Engineer: The target is a CdiI immunity protein domain-containing protein from Actinomycetes.

Target sequence: MISEGLQDFLTSYCGADEDMAETRRIMQGEAGAYFAPWLKPELDAAIADQSVSPEQARYLMSRRFGNAEEVAEWLAGLRREWFG

Starting nanobody, numbered sequentially: QVQLQESGGGLVQAGGSLRLSCAASAAIFDFQLMGWYRQAPGKERAAAAAAFGNGLIYAADSVKGRFTISRDNAKNTVYLQMNSLKPEDTAVYYCAALRRRGDKYFYWGQGTQVTVSS

Predicted complex (target, then binder):
Amino acid sequence: MISEGLQDFLTSYCGADEDMAETRRIMQGEAGAYFAPWLKPELDAAIADQSVSPEQARYLMSRRFGNAEEVAEWLAGLRREWFG
Amino acid sequence: QVQLQESGGGLVQAGGSLRLSCAASAAIFDFQLMGWYRQAPGKERAAAAAAFGNGLIYAADSVKGRFTISRDNAKNTVYLQMNSLKPEDTAVYYCAALRRRGDKYFYWGQGTQVTVSS
Repeated sequence: MISEGLQDFLTSYCGADEDMAETRRIMQGEAGAYFAPWLKPELDAAIADQSVSPEQARYLMSRRFGNAEEVAEWLAGLRREWFG
Repeated sequence: QVQLQESGGGLVQAGGSLRLSCAASAAIFDFQLMGWYRQAPGKERAAAAAAFGNGLIYAADSVKGRFTISRDNAKNTVYLQMNSLKPEDTAVYYCAALRRRGDKYFYWGQGTQVTVSS
């Protein structure tokens, strides 16, 4: 089960109605110093454990995926863009 | 537009304390993140401490145990309690905030000077 902090982040910054280029700019900019220490390890765990289900992704972000592996792959792409 | 106004800076001797305030023109629970950066003379601006809307707290290693963030929702104000101040804490302290929803621009205050004499 992912943390409430990660759930809130996905809803606020990664929802289907959000501009993901702006989210990338935020994570790669000065604000990223505040996010990276907690967000990076939580994303790594969620990716490795495939702990975000398609149902959670739809609930939190209004995004549709076929299975948990697809969610994890999408998150891995973001993590790579933001943190390398 | 969000406006942030810092106050509470000043001159203090090493070992002393100060409390900074950051008043926001919008309710502070509307922010995903609200906190302080600081810029020492000749250095780049660096993150010092922040509170996330979800309750998480960030503090740089150099200030852990000495700086504490708190908030007063009724006054739309976030506080930074700075204890055991050291000369290396001398800097301009900037309040910064990131909205939970809407535009995702990082808002900045104008800064307040903190000077810690040895």

Analyst: Every structure and outcome here is a computational prediction, with no assay behind it.

Engineer: What does the nanobody mutation p.Phe106Asp do in CDR3?

Analyst: Computed binding goes down, so the start remains the running best. Phe106 lies against the target's Glu30, Ala31 and Tyr34. Aspartate has no reliable placement, plausibly because it removes hydrophobic surface and brings negative charge near Glu30.

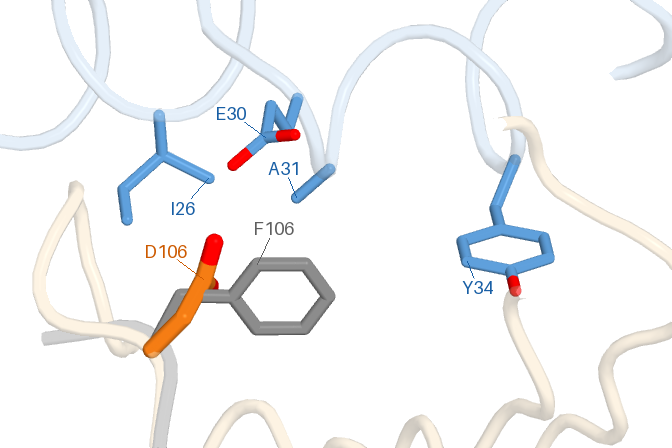
p.Phe106Asp is overlaid on the earlier pose near target Glu30, Ala31 and Tyr34, with the old side chain gray, the new orange and target residues blue. Dashes in these pictures mark polar contacts in a single prediction; the text goes by what most predictions agree on, which may be fewer bonds.

Engineer: And p.Gln32Ile/p.Leu56Arg, in CDR1 and CDR2?

Analyst: This mutant is superior by the score and becomes the running best. Ile32 gives up glutamine's hydrogen bond to target Asp8 but adds Phe9 to its aromatic neighbors, Tyr13 and Phe35. Arg56 keeps leucine's contact with target Trp38 and forms a salt bridge to Glu42. The binder's Lys104 also gains a hydrogen bond to the target's Ser12 backbone. Either mutation could be responsible.

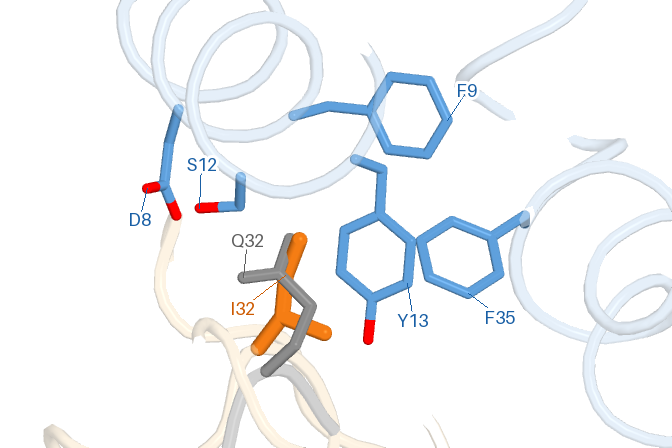
p.Gln32Ile is shown with target Asp8, Phe9, Tyr13 and Phe35.

Engineer: How about p.Phe52Ile in CDR2?

Analyst: Predicted affinity is essentially unchanged, and Phe52 stays. Isoleucine meets the same target residues, Tyr34, Phe35 and Trp38, while gains and losses elsewhere seem to cancel. A hydrophobic side chain apparently suffices here without a ring.

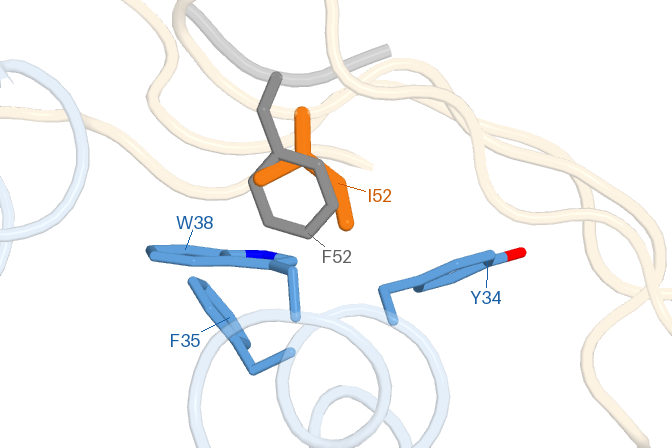
p.Phe52Ile is shown with target Tyr34, Phe35 and Trp38.

Engineer: What about p.Phe52Tyr/p.Arg56Leu?

Analyst: It scores below the running best. Tyr52 makes hydrogen bonds to target Trp38 and the Tyr34 backbone but stops packing against Phe35. Leu56 keeps Trp38 and loses the Glu42 salt bridge, and the binder's Lys104 lets go of Ser12. The new bonds apparently don't cover those losses.

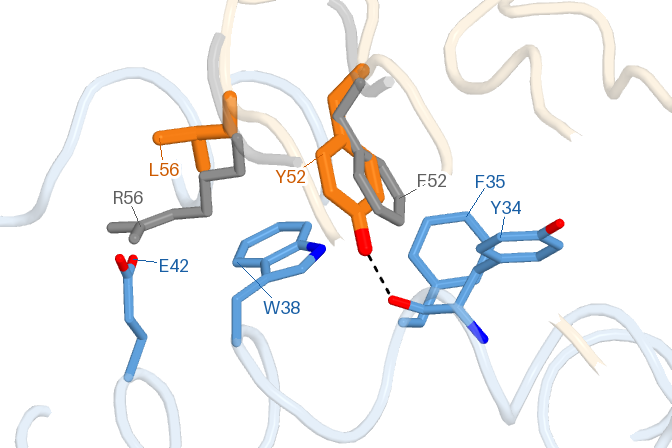
p.Phe52Tyr/p.Arg56Leu is shown with target Tyr34, Phe35, Trp38 and Glu42.

Engineer: What happens with p.Arg56Val/p.Arg100Ile, in CDR2 and CDR3?

Analyst: It is predicted to bind far more weakly. The arginines pair with target Glu42 and Asp8 respectively, and neither replacement can make a salt bridge. The model finds no dependable pose, and the two effects can't be separated.

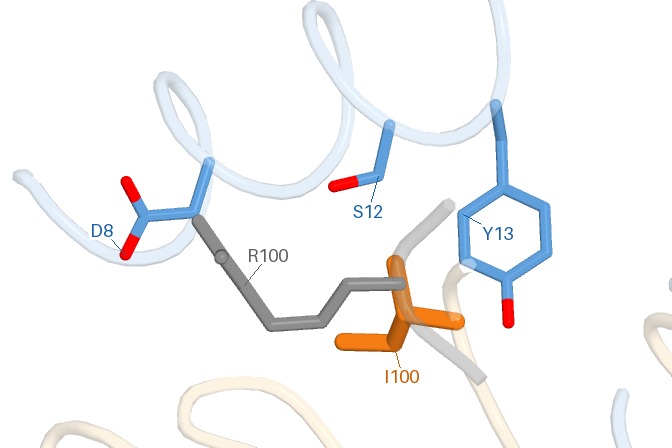
p.Arg100Ile is shown with target Asp8, Ser12 and Tyr13.

Engineer: And p.Arg100Asp alone?

Analyst: Computed binding goes down sharply. The pose is uncertain, but replacing the partner of target Asp8 with another acid probably turns attraction into repulsion. This single mutation makes the case for keeping Arg100.

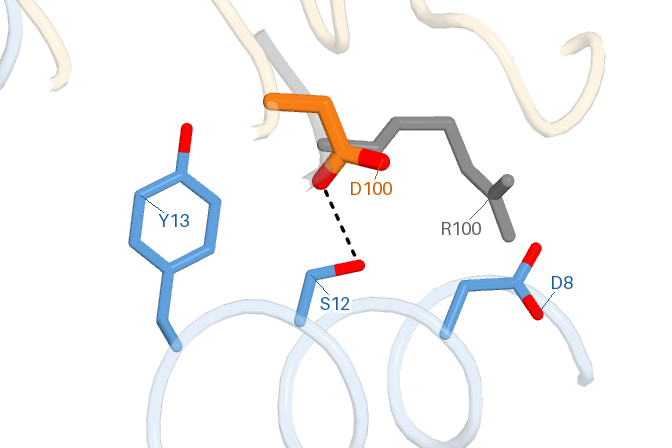
p.Arg100Asp is shown with target Asp8, Ser12 and Tyr13.

Engineer: Where does p.Ile32Leu/p.Arg56Glu land?

Analyst: Far below the running best, with a shifted pose. Leu32 trades target Phe35 for Asp8. Glu56 leaves Trp38 and Glu42, hydrogen-bonding to the target backbone at Glu4 and Gly5 while sitting near Glu4's like charge. The binder's framework Tyr37 loses Glu30 too. Charge reversal is a plausible cause, though leucine may contribute.

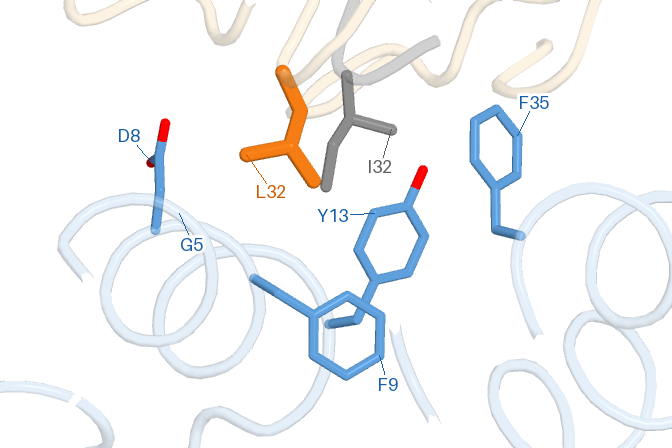
p.Ile32Leu is shown with target Gly5, Asp8, Phe9, Tyr13 and Phe35.

Engineer: How does p.Ile32Val/p.Arg101Gly fare?

Analyst: Predicted affinity is much lower, and no pose is trustworthy. Valine may fill less of the space by target Phe9, Tyr13 and Phe35. Arg101 only grazes target Thr11, so its contacts explain little, although glycine could loosen CDR3.

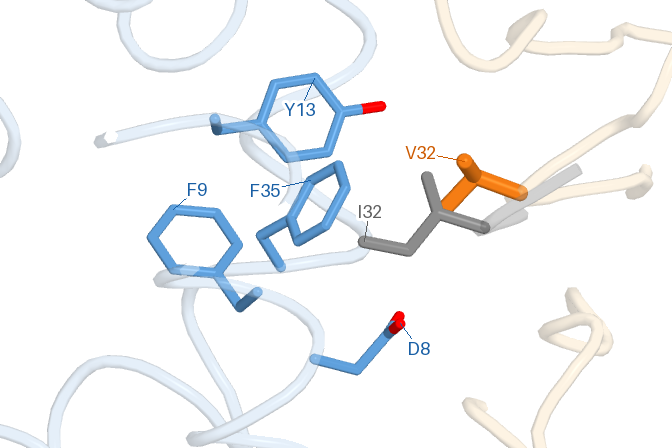
p.Ile32Val is shown with target Asp8, Phe9, Tyr13 and Phe35.

Engineer: What does p.Phe106Leu do?

Analyst: It is predicted to bind far more tightly and becomes the running best, retaining Ile32 and Arg56. Where phenylalanine packs against target Glu30, Ala31 and Tyr34, leucine just brushes Ile26, Glu30 and Ala31. Meanwhile, the backbone at the binder's framework Ala48 and Ala49 gains hydrogen bonds to Tyr34. A smaller side chain that stays nonpolar, unlike aspartate, may let Tyr34 settle against the framework.

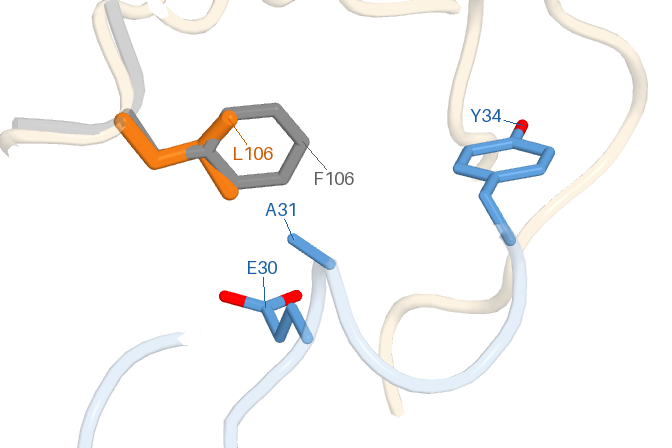
p.Phe106Leu is shown with target Glu30, Ala31 and Tyr34.

Engineer: And p.Leu33Lys in CDR1?

Analyst: This mutant is greatly inferior by the score. Leu33 rests against target Tyr34, and lysine probably brings a charge into that nonpolar contact, though the new arrangement is unresolved.

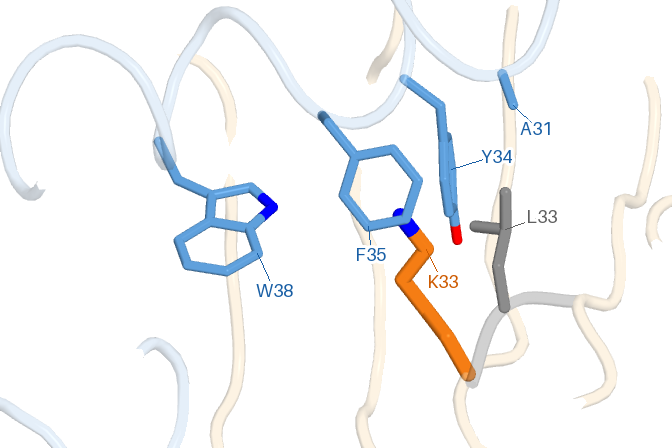
p.Leu33Lys is shown with target Ala31, Tyr34, Phe35 and Trp38.

Engineer: What about two tyrosines, p.Phe52Tyr/p.Arg56Tyr?

Analyst: Computed binding falls steeply. Tyr52 keeps all three aromatic neighbors and adds hydrogen bonds to the target backbone at Tyr34 and Phe35. Tyr56 keeps Trp38 but loses the Glu42 salt bridge, and the bonds from binder Ala48 and Ala49 to Tyr34 disappear. Both Tyr52 mutants also lack Arg56, so the hydroxyl's own effect is unknown.

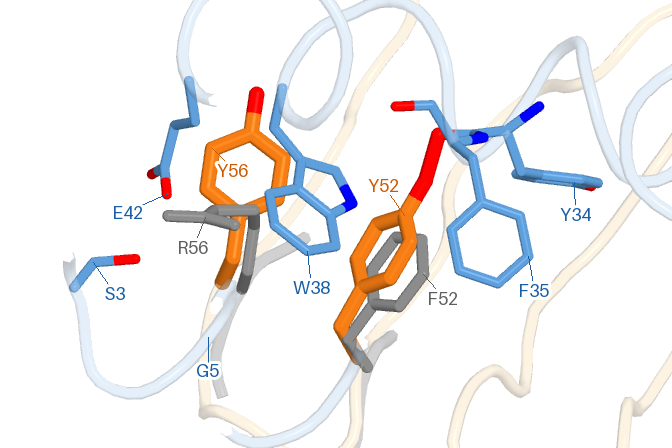
p.Phe52Tyr/p.Arg56Tyr is shown with target Tyr34, Phe35, Trp38 and Glu42.

Engineer: How do the conservative CDR3 mutations p.Lys104Arg/p.Leu106Ile compare?

Analyst: They score far below the running best, without a credible pose. Lys104 pairs with target Glu18, packs against Tyr13 and makes hydrogen bonds involving Ser12 and Arg25. Arginine's broader tip may not fit there, or isoleucine's branch near the backbone may disturb position 106.

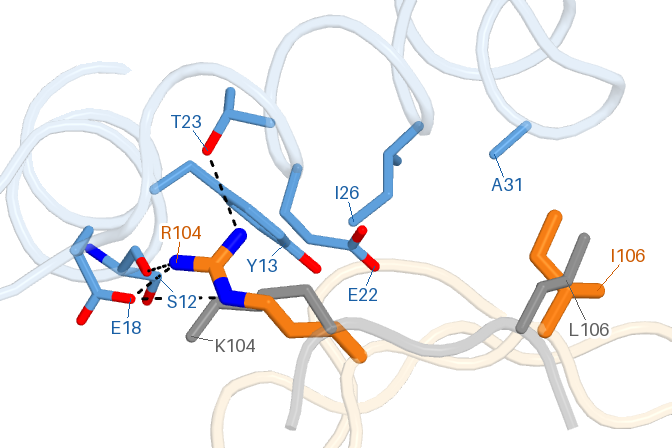
p.Lys104Arg/p.Leu106Ile is shown with target Ser12, Tyr13, Glu18, Ile26 and Ala31.

Engineer: And p.Ile32Gly/p.Tyr58Met, in CDR1 and CDR2?

Analyst: The mutant is predicted to bind much more weakly. Glycine removes the side chain touching target Tyr13 and Phe35, while methionine replaces the ring lying against Tyr34 and Pro37. Either loss could matter, and the complex can't be modelled confidently.

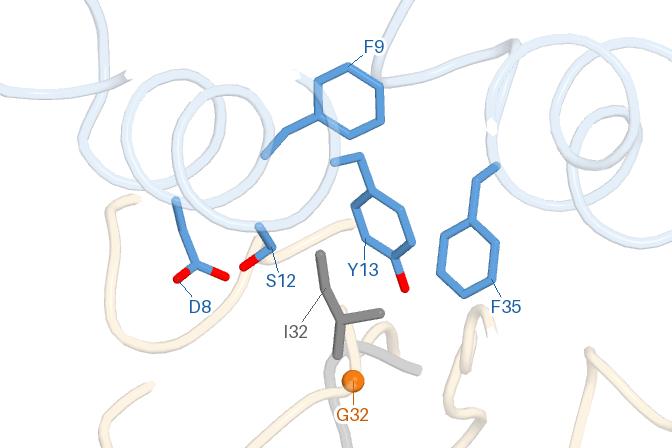
p.Ile32Gly is shown with target Phe9, Tyr13 and Phe35.

Engineer: What does p.Leu33Ile give?

Analyst: Much lower predicted affinity, with the placement in doubt. Isoleucine is about as large and hydrophobic as leucine, so the contact with target Tyr34 doesn't explain this by itself. Together with the lysine result, it suggests position 33 needs leucine's particular shape.

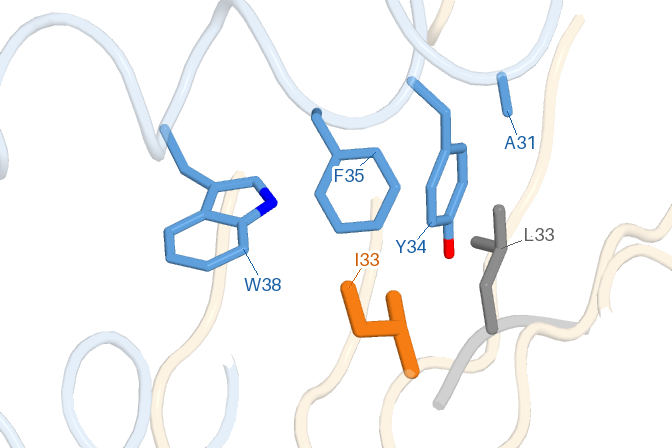
p.Leu33Ile is shown with target Ala31, Tyr34, Phe35 and Trp38.

Engineer: How about p.Ala50Ile/p.Leu106Pro, in CDR2 and CDR3?

Analyst: It is far inferior by the score and has no convincing pose. Ala50 sits against target Tyr34, which isoleucine could crowd. Leu106 makes only light contact, but proline could distort the CDR3 backbone.

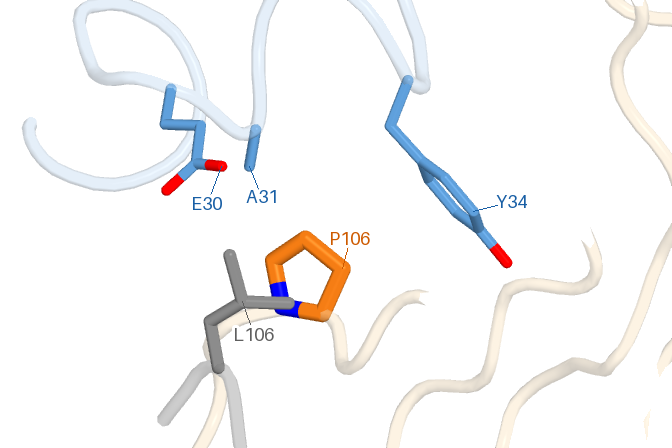
p.Leu106Pro is shown with target Glu30, Ala31 and Tyr34.

Engineer: And p.Arg56Asp/p.Arg100Asn?

Analyst: Computed binding goes down a long way, and the pose is unreliable. Both arginines that pair with target Glu42 and Asp8 are gone, and Asp56 may repel Glu42. That fits the other mutants lacking these positive charges.

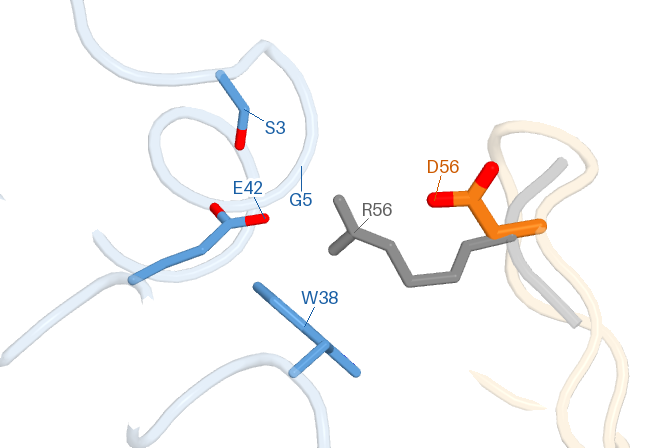
p.Arg56Asp is overlaid on the earlier pose near target Trp38 and Glu42.

Engineer: What happens with p.Tyr58Asn?

Analyst: It scores far below the running best. Tyr58 lies against target Tyr34 and Pro37, whereas asparagine touches Trp38 in a shifted pose. The binder's Tyr37 and Ala47 pick up Trp38, but its Leu33 and Trp36 lose Tyr34. The ring at 58 seems to help hold the nanobody in register.

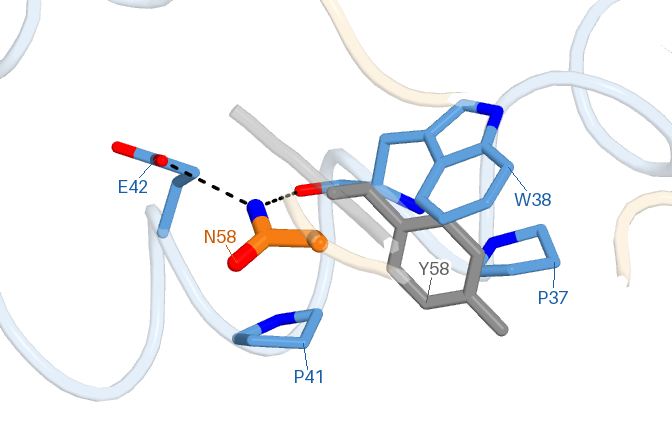
p.Tyr58Asn is shown with target Pro37, Trp38 and Glu42, the old binder overlaid on the new pose.

Engineer: Which design is best overall?

Analyst: The one carrying p.Gln32Ile/p.Leu56Arg/p.Phe106Leu. Its predicted affinity is far higher than the start's, with moderate confidence in the interface.

Its sequence is: QVQLQESGGGLVQAGGSLRLSCAASAAIFDFILMGWYRQAPGKERAAAAAAFGNGRIYAADSVKGRFTISRDNAKNTVYLQMNSLKPEDTAVYYCAALRRRGDKYLYWGQGTQVTVSS

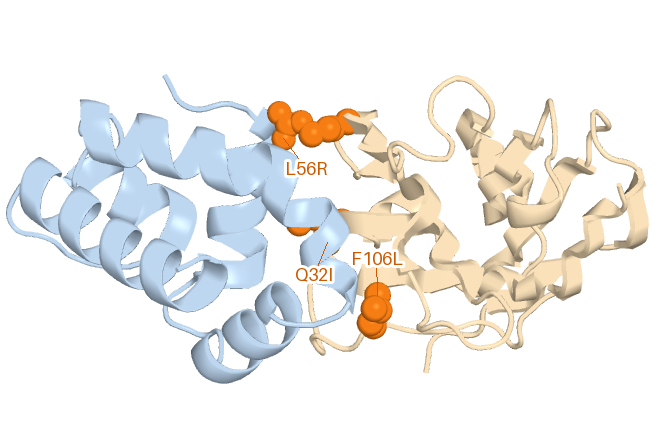
The whole final complex shows the target in pale blue, the binder in pale orange and the changed side chains as orange spheres.

Engineer: What does this target want from a binder?

Analyst: The predictions favor a close fit around the target's helical Tyr34, Phe35 and Trp38, using the binder's Leu33, Ala50, Tyr58 and phenylalanine or isoleucine at 52. Leucine is preferred at 106, apparently leaving Tyr34 room to bond with the framework. Ile32 suits target Tyr13 and Phe35, though it is never tested alone.

Around that core, they favor positive side chains facing the target's acids: Arg100 for Asp8, Arg56 for Glu42 and Lys104 for Glu18, with only Arg100 supported by a single mutation. Framework Tyr37, Arg45 and Trp108 meet Glu30 in the model but are untested. The predictions disfavor acids at 56, 100 and 106, asparagine at 58, and lysine or even isoleucine at 33.